Scientist: The target is an EthD domain-containing protein from Actinomycetes, possibly just one domain of it. The site is mostly helical, with a strand and loop residues alongside, and the binder is an antibody Fv.

Target sequence: MTARGLLIVLSDPAQGADEDEFNRWYSAVHAPEMVERGAAVSFRRLHASGVPLAPGIPELPSYAAVYEIEADTVEDVEAIQQRLDETKHLKRGMSSTLDLSSVRAAFYLPVG

Starting binder: VH: EVQLVQSGAEVKKPGSSVKVSCKASGYTAKISFFSWVRQAPGQGLEWMGEILVQNQVPYYAQKFQGRVTITADESTSTAYMELSSLRSEDTAVYYCARRILRFNSNETYWGQGTLVTVSS VL: NFMLTQPHSVSESPGKTVTISCTRSSGSIGGNYVQWYQQRPGSAPTTVIYRDSDRPSGVPDRFSGSIDSSSNSASLTISGLKTEDEADYYCQSTDSSGLDWVFGGGTKLTVL

How should I read the variants?

Colleague: Structures and outcomes alike are computed, so every statement about binding is a prediction from a modelled interface. HC and LC mark the binder's heavy and light chains, each numbered sequentially. Every variant is built on, and compared with, the best design so far, called the reference.

Scientist: What does LC p.Arg51Val do?

Colleague: It comes out far behind in the prediction. In CDR-L2, the arginine rests against target Leu90. Valine is much shorter and uncharged, but it cannot be placed reliably, so the structural cause is uncertain.

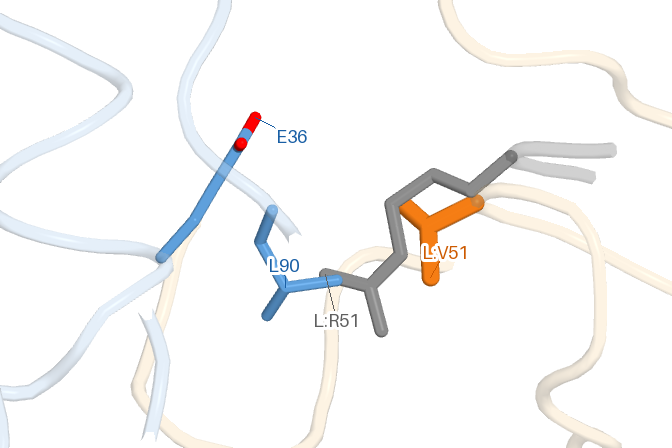
LC p.Arg51Val near target Glu36 and Leu90, with the old side chain gray, the new one orange and target residues blue. Only one of the repeated predictions is pictured each time, with dashes for its possible hydrogen bonds; the text follows the consensus of the predictions, so the two can differ.

Scientist: And HC p.Leu101Ile, in CDR-H3?

Colleague: The modelled interaction gets much stronger, and this becomes the reference. Leucine lies against target Pro32, while isoleucine also reaches Val35 and Glu36. The two are the same size, so branching nearer the backbone probably fits this helical surface better.

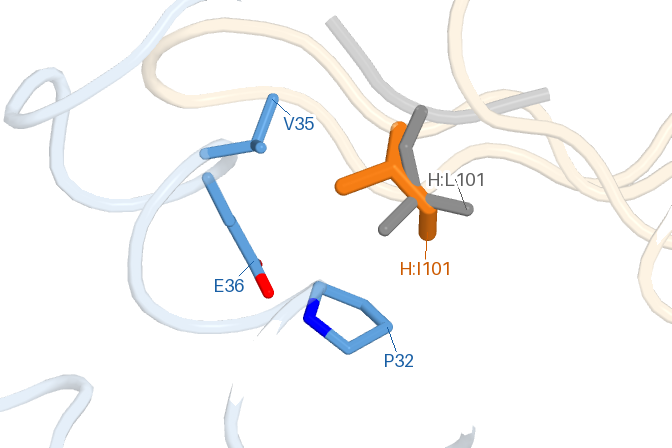
HC p.Leu101Ile with target Pro32, Val35 and Glu36.

Scientist: What about HC p.Gln54His + p.Asn55Glu, in CDR-H2?

Colleague: The pair is computed to be favorable and is carried forward. Like glutamine, histidine contacts target Phe43 and hydrogen-bonds to its backbone. HC position 55 shifts from grazing target Ser27 to grazing Phe43, Arg44 and Arg45. An acid may suit those arginines, but neither swap can be credited alone.

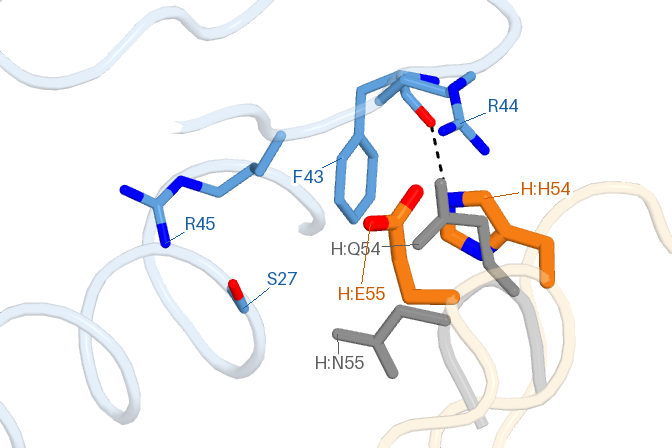
HC p.Gln54His + p.Asn55Glu with target Ser27, Phe43, Arg44 and Arg45.

Scientist: How does LC p.Ser97Gln fare?

Colleague: It comes out level in the prediction, so serine stays. This CDR-L3 position trades faint contact with target Trp25 and Val29 for a hydrogen bond to target Ser95. Elsewhere, polar contacts form, while LC Leu99 leaves target Ala28. The gains and losses may cancel.

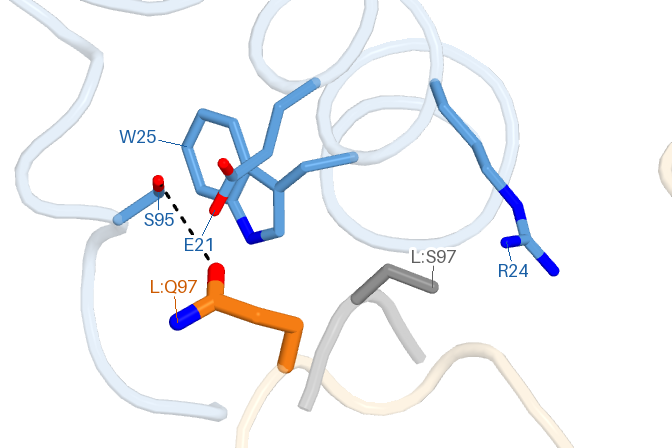
LC p.Ser97Gln with target Glu21, Arg24, Trp25 and Ser95.

Scientist: And LC p.Tyr33Asn + p.Ser97Asn?

Colleague: The modelled interaction hardly changes, and the reference stands. In CDR-L1, tyrosine hydrogen-bonds to the backbone of target Leu90 and leans on Arg92, whereas asparagine hydrogen-bonds to Arg92. LC Asn97 bonds to target Glu21, but among other shifts, HC His54 loses its bond to target Phe43. This looks like an even exchange.

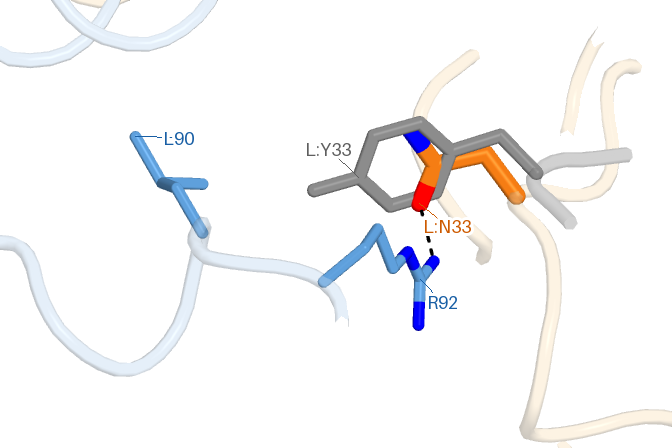
LC p.Tyr33Asn with target Leu90 and Arg92.

Scientist: What happens with HC p.Arg99Lys?

Colleague: It is computed to be about neutral and is not kept. This CDR-H3 arginine only brushes target Ala28, and lysine makes no lasting contact. Other contacts come and go, but the charge is preserved and there seems little direct contact to lose.

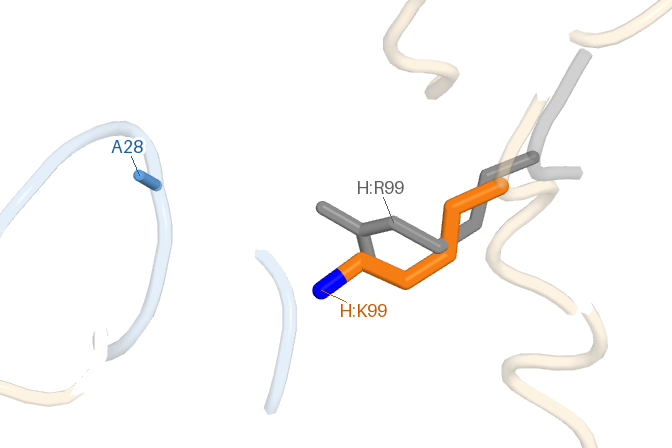
HC p.Arg99Lys with target Ala28.

Scientist: What about HC p.Arg99Asp + p.Phe103Arg?

Colleague: That variant falls far behind in the prediction. The aspartate has no stable target partner. HC Phe103 sits against target Arg37, Gly38 and Arg83, and its replacement loses Arg37 while bringing positive charge close to Arg83. Repulsion is a plausible cause, though reversing the charge at HC position 99 could also matter.

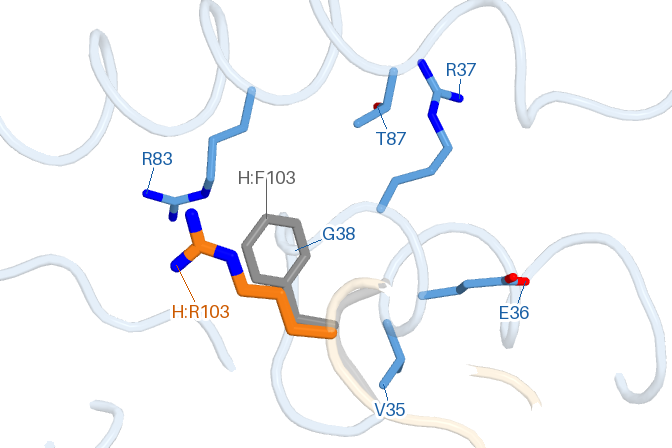
HC p.Phe103Arg with target residues including Arg37, Gly38 and Arg83.

Scientist: And HC p.His54Asp?

Colleague: The modelled interaction gets much weaker, so histidine stays. Aspartate loses the backbone hydrogen bond and only skims target Phe43. Glutamine and histidine both manage the bond and the packing, which suggests that aspartate lacks the reach or the hydrogen-bond donor needed here.

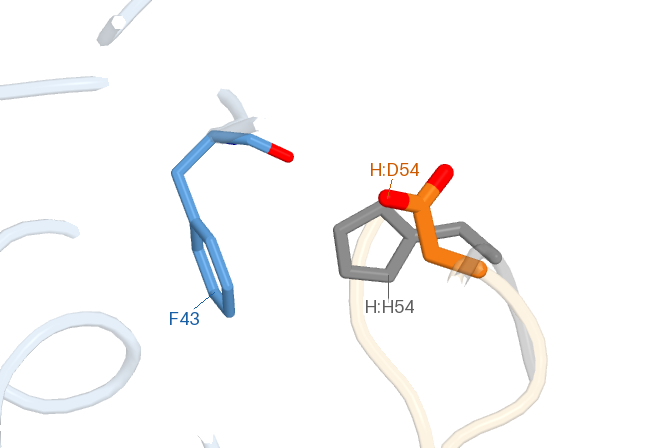
HC p.His54Asp with target Phe43.

Scientist: How does HC p.Ile101Met + p.Arg102Tyr compare?

Colleague: It is computed to be strongly unfavorable. Methionine keeps target Pro32 and Glu36 but misses Val35, as leucine does, and HC Asn106 loses its hydrogen bond to target Glu36. Tyrosine, like the arginine, scarcely meets target Val35 and Glu36. I suspect the methionine, although the pairing leaves that open.

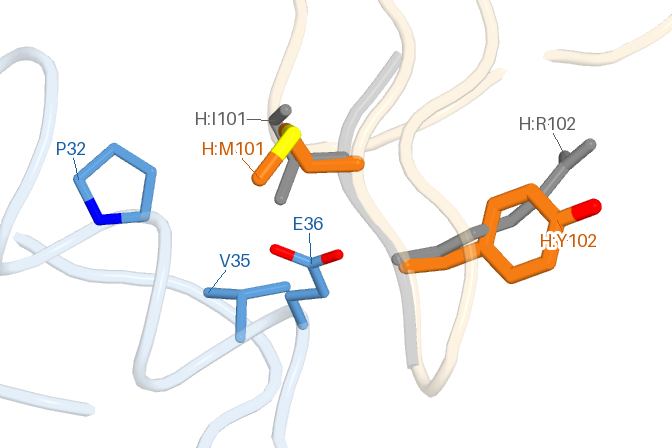
HC p.Ile101Met + p.Arg102Tyr with target Pro32, Val35 and Glu36.

Scientist: What of HC p.Glu55Leu + p.Arg102Gly?

Colleague: It comes out behind in the prediction. Leucine settles against target Phe43, giving up glutamate's light contacts with Arg44 and Arg45. Glycine remains marginal to target Val35 and Glu36. The cost could come from removing an acid near arginines, loosening CDR-H3 with glycine, or both.

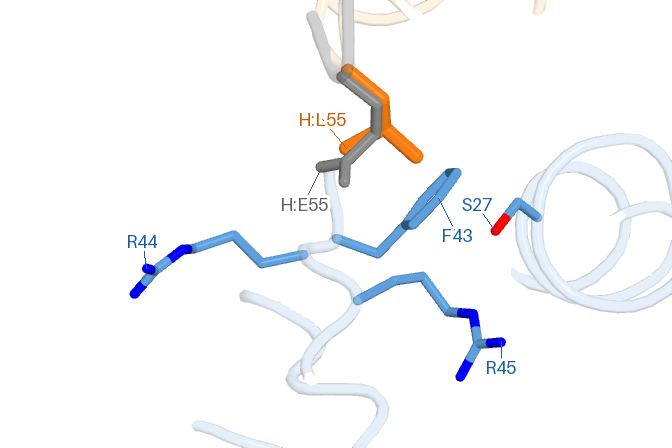
HC p.Glu55Leu with target Ser27, Phe43, Arg44 and Arg45.

Scientist: And LC p.Tyr33Ile?

Colleague: The prediction is essentially a tie, and tyrosine stays. Isoleucine still rests on target Arg92 but cannot make the bond to Leu90's backbone, and LC Leu99 slips off target Ala28. That hydrogen bond appears dispensable.

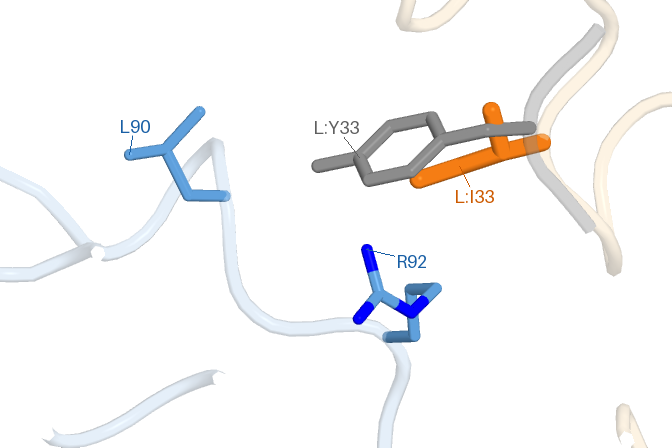
LC p.Tyr33Ile with target Leu90 and Arg92.

Scientist: What does HC p.Arg102His do?

Colleague: It leaves the modelled interaction about the same and is set aside. Both side chains merely graze target Val35 and Glu36, so this position probably contributes little directly.

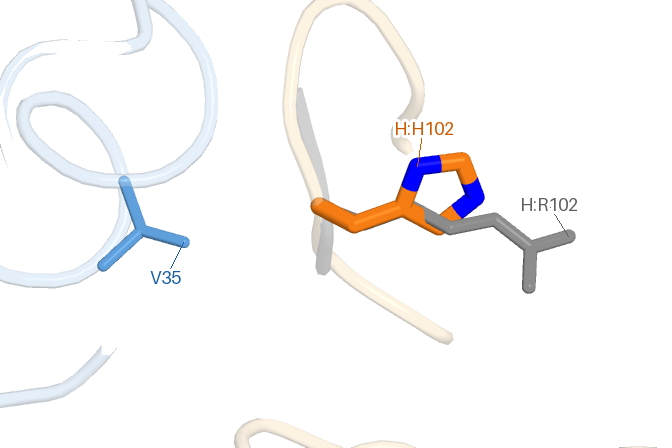
HC p.Arg102His with target Val35.

Scientist: How about LC p.Tyr33Leu?

Colleague: It is computed to be roughly neutral, so the reference holds. Leucine loses the bond to target Leu90 and hardly reaches Arg92, which also loses its hydrogen bond with LC Gly30 and salt bridge with LC Asp52. The contacts don't explain why these losses cost so little.

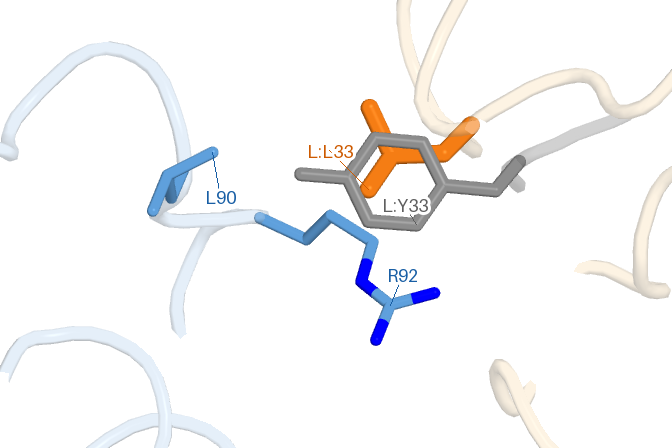
LC p.Tyr33Leu with target Leu90 and Arg92.

Scientist: And HC p.Leu52Gly?

Colleague: The modelled interaction gets weaker. This CDR-H2 leucine nestles against target Ser27 and Phe43, and glycine holds neither. A new hydrogen bond from HC Glu55 to target Ser27 apparently cannot replace the missing nonpolar bulk.

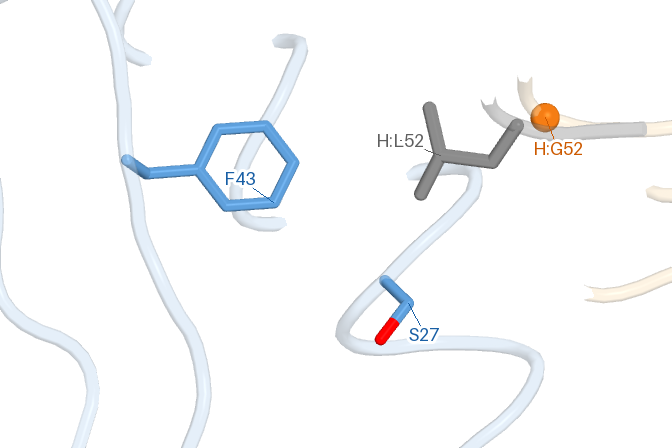
HC p.Leu52Gly with target Ser27 and Phe43.

Scientist: What happens with HC p.Val57Leu?

Colleague: It comes out ahead in the prediction and becomes the reference. Valine, also in CDR-H2, has no consistent target contact, while the longer leucine just reaches target Ser27. So light a touch hardly explains the gain, though leucine might help position the loop.

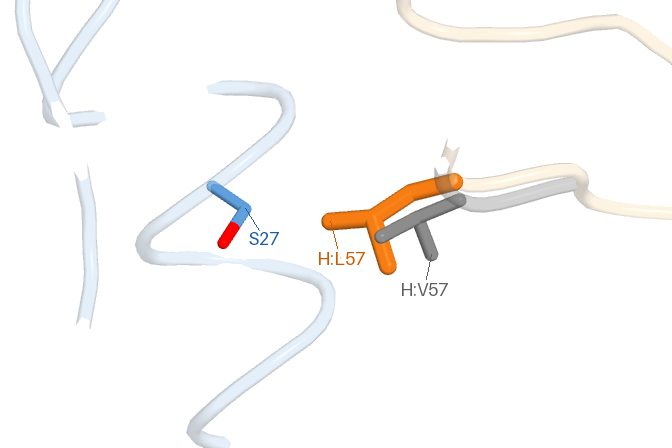
HC p.Val57Leu with target Ser27.

Scientist: And HC p.Ile101Val?

Colleague: The two come out even in the prediction, so isoleucine stays. Valine covers the same target residues, Pro32, Val35 and Glu36. Both branch at the beta carbon, unlike leucine and methionine, suggesting that shape matters more than size here.

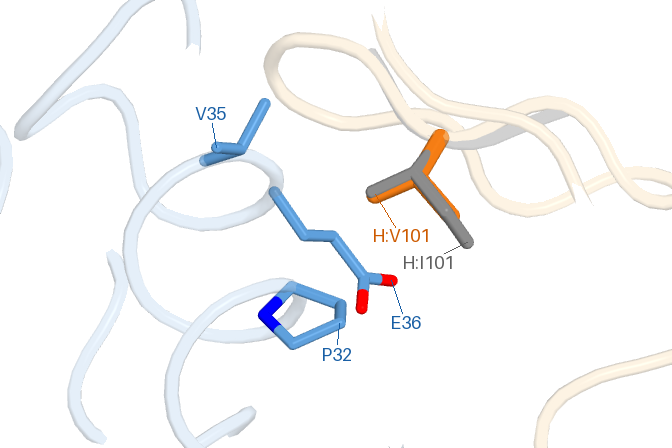
HC p.Ile101Val with target Pro32, Val35 and Glu36.

Scientist: Which design is best overall?

Colleague: The one carrying HC p.Gln54His + p.Asn55Glu + p.Val57Leu + p.Leu101Ile. It comes out far ahead of the start in the prediction, with a confidently modelled interface.

Its sequence: VH: EVQLVQSGAEVKKPGSSVKVSCKASGYTAKISFFSWVRQAPGQGLEWMGEILVHEQLPYYAQKFQGRVTITADESTSTAYMELSSLRSEDTAVYYCARRIIRFNSNETYWGQGTLVTVSS VL: NFMLTQPHSVSESPGKTVTISCTRSSGSIGGNYVQWYQQRPGSAPTTVIYRDSDRPSGVPDRFSGSIDSSSNSASLTISGLKTEDEADYYCQSTDSSGLDWVFGGGTKLTVL

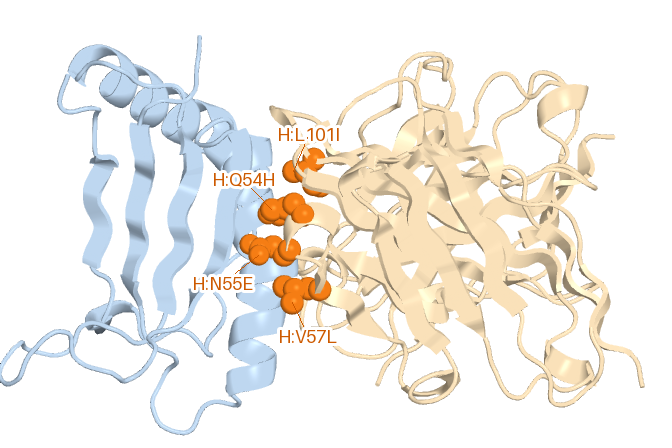
The whole final complex, with the target pale blue, the binder pale orange and side chains that differ from the start as orange spheres.

Scientist: So what does this target want from a binder?

Colleague: In CDR-H3, the predictions favor a beta-branched hydrophobic residue at HC position 101, against target Pro32, Val35 and Glu36. They also favor keeping HC Phe103 by target Arg37 and Arg83, though that evidence comes from a paired swap.

In CDR-H2, they favor nonpolar bulk at HC position 52, leucine at 57, and a residue at 54 that both contacts target Phe43 and bonds to its backbone. An acid may suit HC position 55, where the final model's glutamate lies along target Arg44 and bonds to Arg45's backbone.

On the light chain, they favor keeping LC Arg51, which in that model touches target Leu90 and forms a salt bridge with Glu36. LC positions 33 and 97 look tolerant, as do lysine at HC 99 and histidine at HC 102.

The predictions argue against valine at LC 51, glycine at HC 52 and aspartate at HC 54. Less certainly, they disfavor methionine at HC 101 and a positive charge facing target Arg83.